Mutations in a minibinder against UPF0201 protein ENM55_04130

The target is UPF0201 protein ENM55_04130 from a Thermoproteota archaeon.

Target sequence: MYVEVKVVIKPTEDENKVRYALDNVFTYEKLEYKNYDEEIYMIATSTKIDSLKKIAELVKKERKELSVRNLLLKSLENNQIKFKLNKQAAYMKKLSFVTVKEETPLGAIEFKIFSENIKEIIDYIAPLPKIKTLQYRTREFNIEETE

Starting binder sequence: QLSPARKRLVLRYMRQVMRANRHLSREERERRAREIANMFMPPETRRVAEEFIRSGGEREADIERVVAQM

The two are predicted to dock like this:
Amino acid sequence: MYVEVKVVIKPTEDENKVRYALDNVFTYEKLEYKNYDEEIYMIATSTKIDSLKKIAELVKKERKELSVRNLLLKSLENNQIKFKLNKQAAYMKKLSFVTVKEETPLGAIEFKIFSENIKEIIDYIAPLPKIKTLQYRTREFNIEETE
Amino acid sequence: QLSPARKRLVLRYMRQVMRANRHLSREERERRAREIANMFMPPETRRVAEEFIRSGGEREADIERVVAQM
């Protein structure tokens, strides 16, 4: 697996404060800085699933497993998922996903996750509750038919 | 002290924050803009951002007015 996380450091921002926001949602193995279009970007990477542990803990704490799982599944293309986190929320140790309709003047914390077993990554971040007593054909049929 | 060019950068950034929150009341937009400035900006930069908000700044035209007053 491979995780790449990108976040801009705006000219008006303190680099250490932006890195703190990143650190609250990702545990990287490598961090580098690159210039694009006169802006500085932090590019953080990992090959380990536990790099995503802080996101998984926030999903559980905020009880957002189903909504986050749906968001991740909608982003799925081949063996890749993508999502963006609100930078201010990350600084406050809160999980807020940036939608396509939302303007982000600060930029966002942008995740790209590649895995040969991408479903395992989705299950790690946003696990389904185990329902052992009420699994009917109608439920399975609705899940399989309505994709 | 920040140069006029640096002040303009700050104020354009604050304007973008205000515009991004146009769906909220003015009081809420100002509160969020102050939170962002306090969270991510160094002290001198925060002072410039606060002056924009206090002066009722929100539009591009307000940027030059506020820079001139500082």
């Amino acid at each position: 697996m491979y995780v790449e996380v990108k976040v801009v450091i705006k000219p008006t921002e303190d680099e250490n404060k932006v890195r703190y926001a990143l650190d609250n949602v990702f545990t990287y193995e490598k961090l580098e800085y690159k210039n694009y279009d006169e802006e500085i970007y932090m590019i953080a990477t990992s090959t380990k699933i536990d790099s995503l542990k802080k996101i998984a803990e926030l999903v559980k704490k905020e009880r957002k497993e189903l909504s986050v799982r749906n968001l991740l599944l909608k982003s799925l293309e081949n063996n890749q998922i993508k999502f963006k986190l609100n930078k201010q929320a990350a600084y406050m140790k809160k999980l807020s996903f940036v939608t396509v309709k939302e303007e982000t003047p600060l930029g966002a914390i942008e995740f790209k996750i590649f895995s040969e077993n991408i479903k395992e990554i989705i299950d790690y971040i946003a696990p389904l509750p185990k329902i052992k007593t009420l699994q009917y054909r109608t439920r399975e049929f609705n899940i399989e038919e309505t994709e | 002290q920040l140069s006029p060019a640096r002040k303009r950068l700050v104020l354009r950034y604050m304007r973008q924050v205000m515009r991004a929150n146009r769906h909220l009341s003015r009081e809420e937009r100002e509160r969020r803009a102050r939170e962002i400035a306090n969270m991510f900006m160094p002290p001198e930069t925060r002072r410039v951002a606060e002056e924009f908000i206090r002066s009722g700044g929100e539009r591009e035209a307000d940027i030059e007015r506020v820079v001139a007053q500082m």

All structures here are computed, so every effect on binding is a prediction rather than a measurement.

1. Val17Tyr, in the binder's first helix, ranks about level with the starting sequence. Val17 rests against target Pro105. Tyrosine keeps that contact and adds a hydrogen bond to target Gln88, but binder Tyr13 loses its hydrogen bond to target Glu13. The gain and loss may cancel, and the starting design remains the parent sequence.

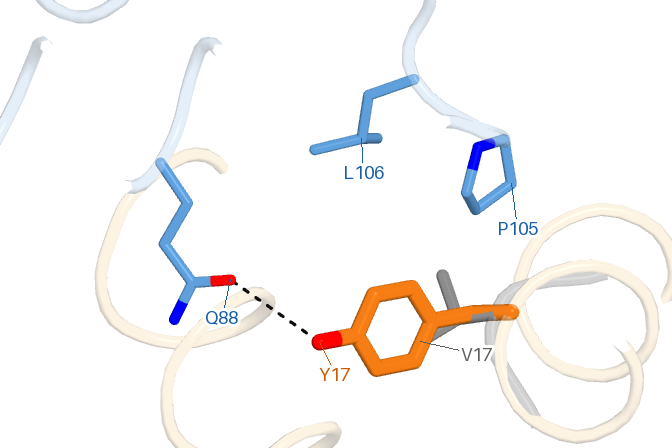
Val17Tyr beside target Gln88, Pro105 and Leu106, with the old side chain gray, the new one orange and target residues blue. Here and below, any dashes link polar atoms that lie close in one sampled model; the description keeps to bonds found in a majority of the models.

2. Val17Trp, Ile36Thr and Met39Glu together rank far lower and are dropped. In the parent's second helix, Ile36 touches target Gln88 and Leu106, while Met39 lies against target Gln88, Tyr91 and Met92. The variant cannot be placed reliably on the target. Polar replacements may suit this largely nonpolar patch poorly, though the bulky tryptophan could also be responsible.

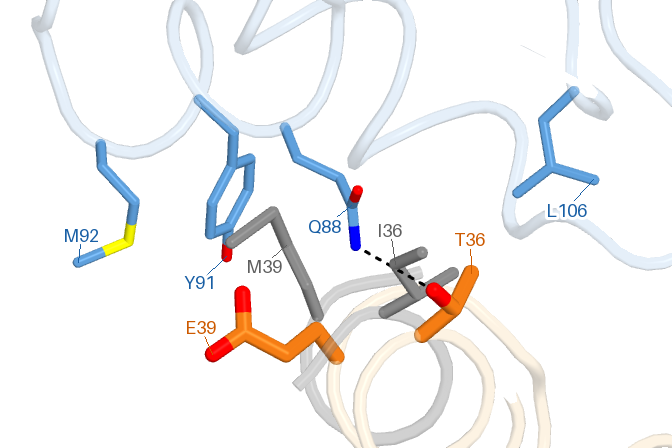
Met39Glu and Ile36Thr with target Gln88, Tyr91, Met92 and Leu106.

3. With Val17Lys alone, the design is expected to be a much weaker binder. Valine's contact with target Pro105 gives way to an uncertain binding mode. Since the larger tyrosine is tolerated, charge beside the proline ring is a likelier cause than size. Val17 stays.

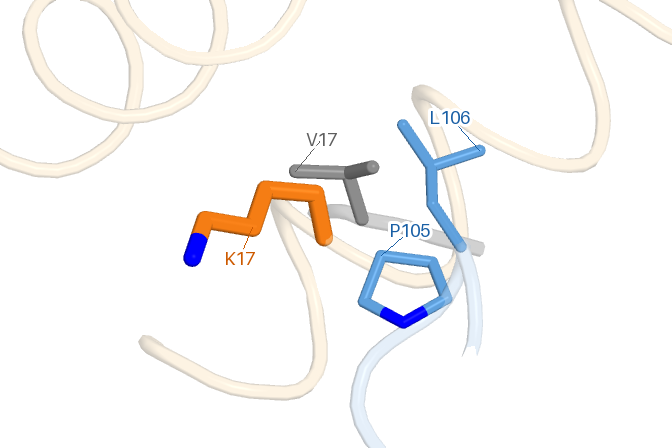
Val17Lys near target Pro105 and Leu106.

4. Thr45Met, in the third helix, ranks far higher and becomes the parent sequence. Both side chains touch target Thr12, and flexible methionine may fit there better than branched threonine. The contacts do not explain the size of the gain, especially as binder Arg6 loses its hydrogen bond to the backbone of target Pro11 and binder Val17 leaves target Pro105.

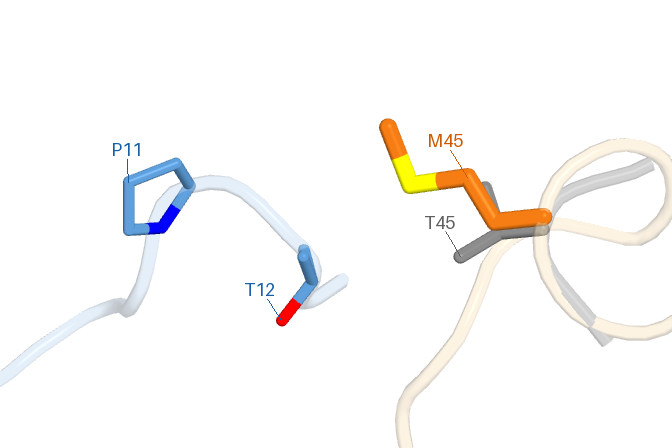
Thr45Met beside target Pro11 and Thr12.

5. Met45Asn leaves the ranking essentially unchanged. Methionine's packing against target Thr12 is exchanged for a hydrogen bond to that residue's backbone. Either a nonpolar contact or a well-placed amide therefore seems able to serve here. The parent keeps Met45.

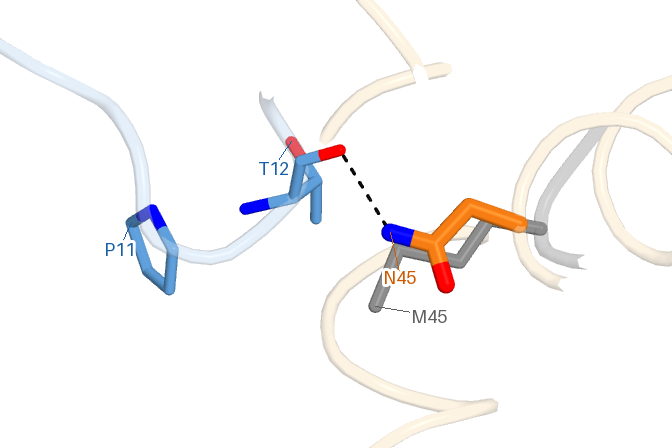
Met45Asn beside target Pro11 and Thr12.

6. Arg6Leu, early in the first helix, ranks far lower, so Arg6 is retained. Neither side chain contacts the target consistently. Elsewhere, binder Tyr13 loses its packing and hydrogen bond with target Glu13, and binder Ala20 leaves target Pro105, although binder Met39 gains a backbone hydrogen bond to target Lys17. The penalty may be indirect, through altered seating of the helix.

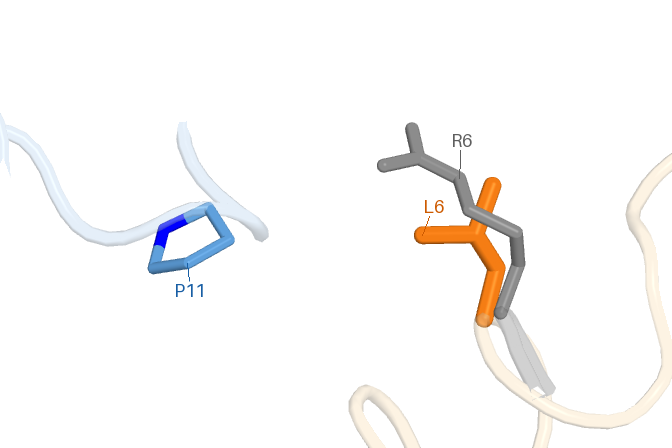
Arg6Leu near target Pro11.

7. Val17Leu is expected to bind about as well as the parent and is not kept. Valine now touches target Leu106, and leucine does the same, as suits an exchange between nonpolar side chains. Binder Met41 loses contact with target Thr12, and binder Arg46 approaches the similarly charged target Lys17, without evident net cost.

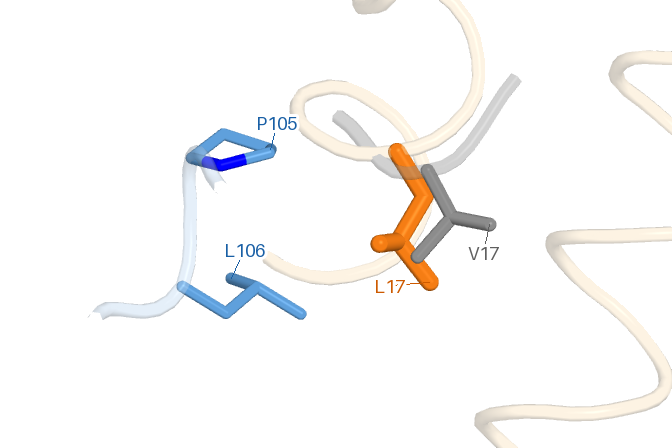
Val17Leu with target Pro105 and Leu106.

8. Ala37Arg, in the second helix, ranks higher and is carried forward. Neither residue has a lasting contact with the target. Binder Val17 regains target Pro105, while binder Met41 leaves target Thr12 and binder Arg46 nears target Lys17. These mixed changes give no clear explanation, and the benefit may arise within the binder.

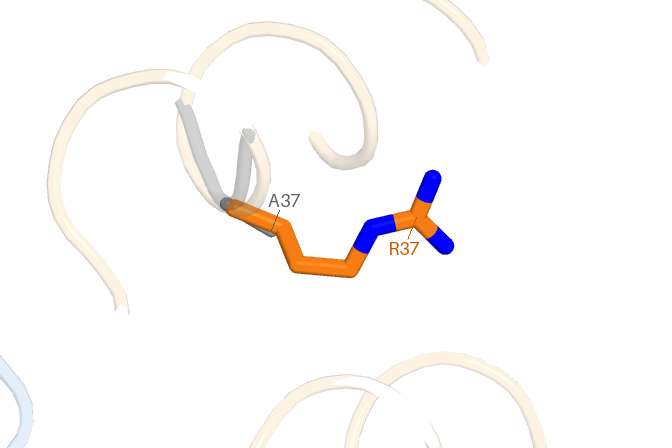
Ala37Arg, with no target residue near enough to be shown.

9. Arg15Leu, in the first helix, makes no appreciable difference to the ranking. Neither arginine nor leucine engages the target steadily, so the added nonpolar surface apparently has nothing to cover there. The parent sequence is unchanged.

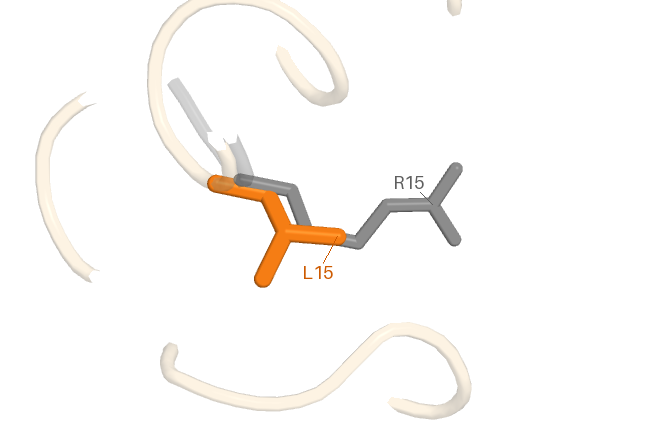
Arg15Leu, with no target residue within drawing range.

10. Combining Leu11Ala, Ile36Val and Ser55Ala gives a variant expected to be a stronger binder, and all three enter the parent sequence. Binder positions 11 and 55, in the first and third helices, lack persistent target contacts before and after. Val36 meets target Gln88 and Leu106 as isoleucine does, with less bulk. This variant alone cannot assign the gain to any one mutation.

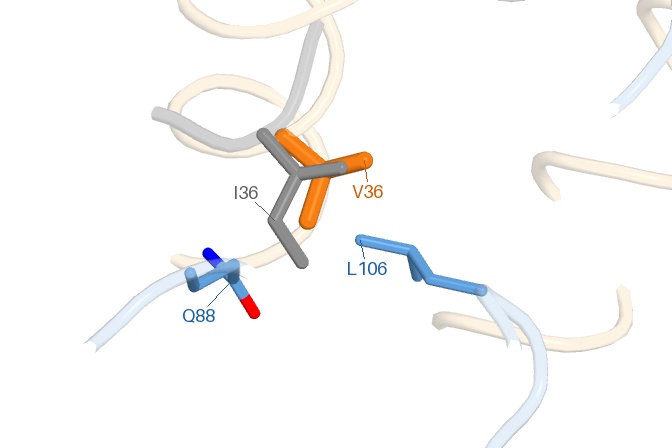
Ile36Val against target Gln88 and Leu106.

11. Arg6Leu, Gln16Phe and Arg19Thr, all in the first helix, rank far lower as a set and are discarded. The original residues only graze target Pro11, Pro105 and Glu103, respectively, and the variant has no dependable bound arrangement. Arg6Leu is costly alone in an earlier parent, so the other two mutations cannot be judged.

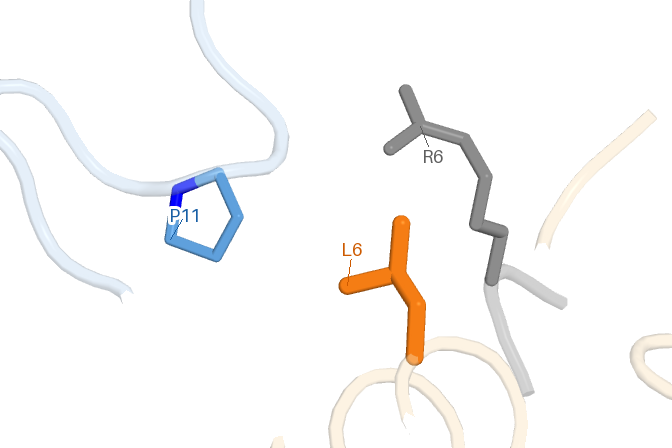
Arg6Leu near target Pro11, with the variant overlaid on the parent's pose.

12. The reversion Val36Ile ranks far lower. Valine sits against target Gln88 and Leu106, whereas the isoleucine variant has no convincing placement. This isolates Val36 as important in the present parent, which keeps it. Earlier designs do accommodate isoleucine, so the cost of its extra carbon probably depends on the surrounding sequence, including binder Ala11 and Ala55.

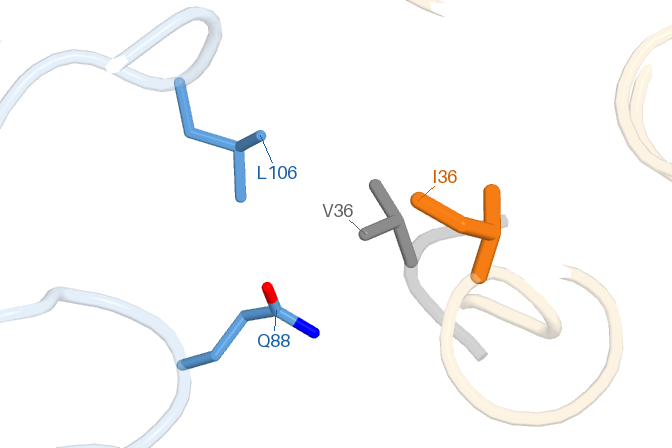
Val36Ile superimposed on the parent's pose, with target Gln88 and Leu106.

13. Tyr13Glu, in the first helix, is expected to make a much weaker binder and is not adopted. Tyrosine spans target Lys10, Thr12, Glu13 and Leu106 and hydrogen bonds to that Glu13. Glutamate touches target Thr12 and Leu106 and hydrogen bonds to the threonine instead. Binder Val36 and Phe40 lose target Leu106 as binder Val17 gains it, and the salt bridge from binder Arg22 to target Glu103 breaks. Losing the ring and placing an acid near target Glu13 may both contribute.

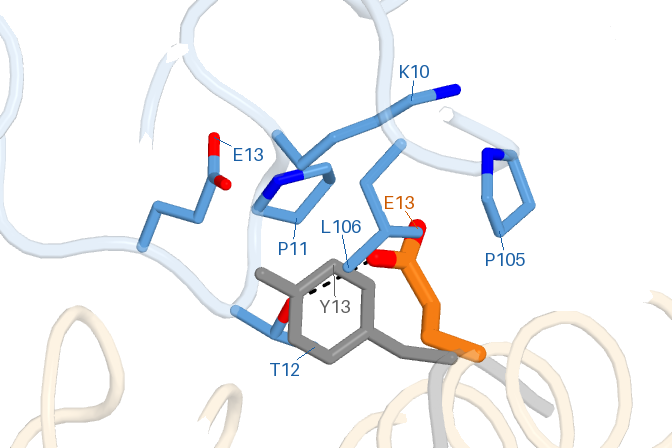
Tyr13Glu among target Lys10, Pro11, Thr12, Glu13, Pro105 and Leu106.

14. A variant carrying Met39Ala, Met41Leu and Pro42Leu ranks far below the parent, which stands. Binder Met39 covers target Gln88, Tyr91 and Met92. In the following binder loop, Met41 brushes target Thr12 and Pro42 meets target Glu13 and Asp14. The variant's position is unresolved. Lost methionine packing and a loop loosened by removing proline are plausible causes that cannot be separated.

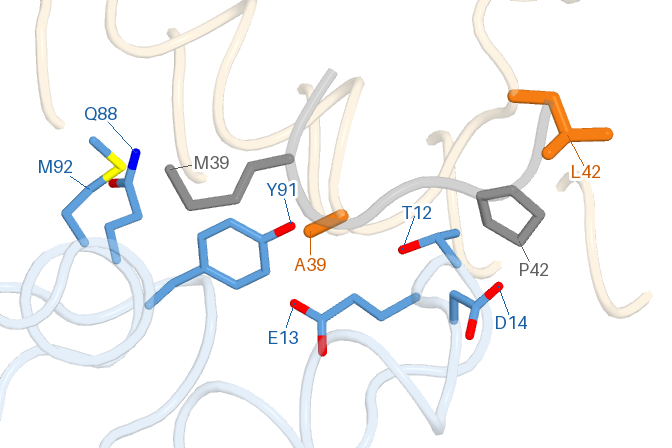
Met39Ala and Pro42Leu laid over the parent's pose, with target Thr12, Glu13, Asp14, Gln88, Tyr91 and Met92.

15. Tyr13Gln ranks far lower. Glutamine still touches target Thr12 and Leu106 and finds a hydrogen bond to the backbone of target Pro105, but gives up tyrosine's contacts with target Lys10 and Glu13. Since a neutral replacement also fares badly, the ring's breadth and the hydroxyl's reach probably matter beyond any effect of charge. Tyr13 remains.

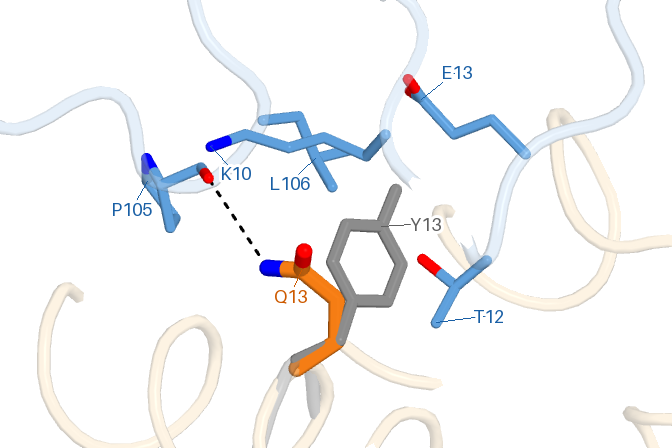
Tyr13Gln among target Lys10, Thr12, Glu13, Pro105 and Leu106.

16. Met45Gly is expected to yield a far weaker binder and is set aside. The side chain that lies against target Thr12 is removed, and no trustworthy complex emerges. Glycine supplies neither methionine's packing nor asparagine's side-chain hydrogen bond, and it may also destabilize the third helix.

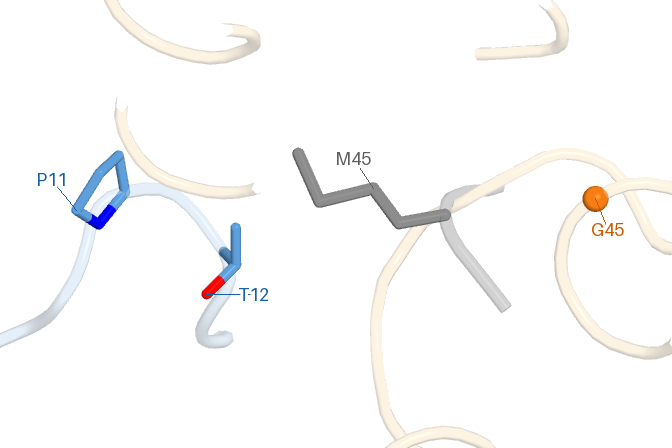
Met45Gly overlaid on the parent's pose, beside target Pro11 and Thr12.

17. Together, Tyr13Val, Val36Asn and Met39Tyr rank far lower, and none is kept. The binder shifts: its Val13 reaches only target Pro11 and Thr12, and its Asn36 has no stable contact. Binder Tyr39 keeps methionine's packing partners and adds backbone hydrogen bonds to target Lys17 and Gln88. Binder Leu9 and Arg12 pick up target Glu38, and binder Gln16 bonds to target Lys10. These gains apparently cannot offset the losses, which include binder Val17, Arg22 and Phe40 parting from target Pro105, Glu103 and Leu106, respectively.

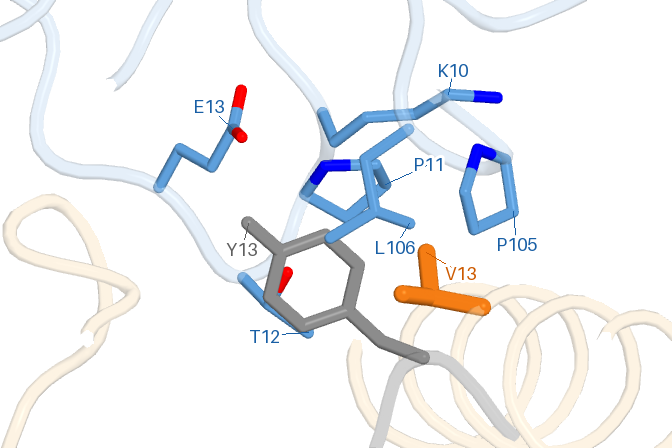
Tyr13Val with target Lys10, Pro11, Thr12, Glu13, Pro105 and Leu106.

18. Gln16Tyr, Pro42Asp and Met45Thr jointly rank far lower, leaving the parent sequence in place. In the parent, Gln16 skims target Pro105, Pro42 lies against target Glu13 and Asp14, and Met45 meets target Thr12. The variant's placement is too uncertain to interpret. Aspartate may be repelled by the acidic target loop, and Met45Thr undoes a large earlier gain, but no mutation is isolated.

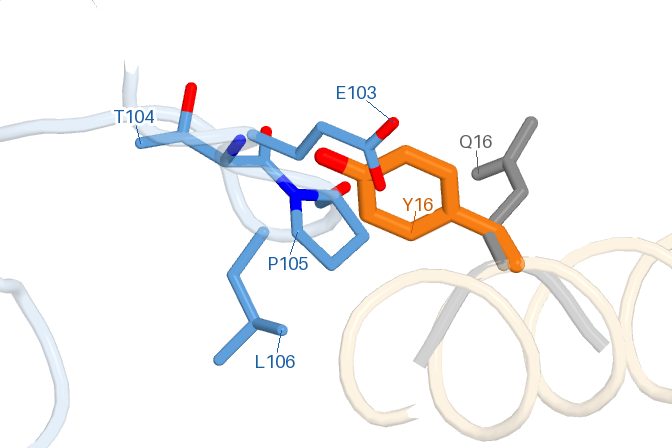
Gln16Tyr superimposed on the parent's pose, near target Glu103, Thr104, Pro105 and Leu106.

The best design overall is variant 10, which carries Leu11Ala, Ile36Val, Ala37Arg, Thr45Met and Ser55Ala. It ranks far higher than the start, and its interface is predicted with confidence.

Final binder sequence: QLSPARKRLVARYMRQVMRANRHLSREERERRAREVRNMFMPPEMRRVAEEFIRAGGEREADIERVVAQM

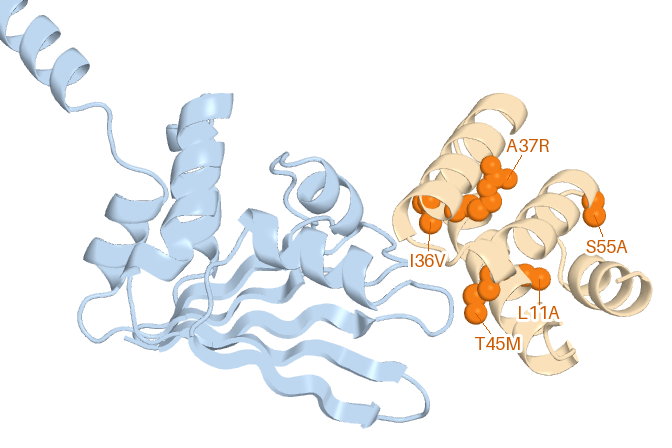
The final complex, with the target pale blue, the binder pale orange and side chains that differ from the start as orange spheres.

The predictions favor a binder that covers the target loops at Lys10 to Asp14 and Pro105 to Leu106, along with the helical patch around Gln88 and Tyr91. Binder position 13 prefers tyrosine, which bridges both loops and hydrogen bonds to target Glu13. Binder Phe40 nestles among target Glu13, Lys17, Val18, Lys87, Gln88, Tyr91 and Leu106 and shares a backbone hydrogen bond with target Asp14. It looks central, though no variant tests it.

Around these, the models favor valine at binder position 36, methionine or asparagine at 45, and an uncharged residue such as valine, leucine or tyrosine at 17. Binder Met39 and Pro42 supply packing that seems worth keeping, although they are changed only in combinations, and the Arg22 salt bridge is never tested directly. Binder Arg6 and Arg37 are preferred despite little or no target contact. The predictions argue against lysine at 17, glutamate or glutamine at 13, leucine at 6, glycine or threonine at 45 and, in the final sequence, isoleucine at 36.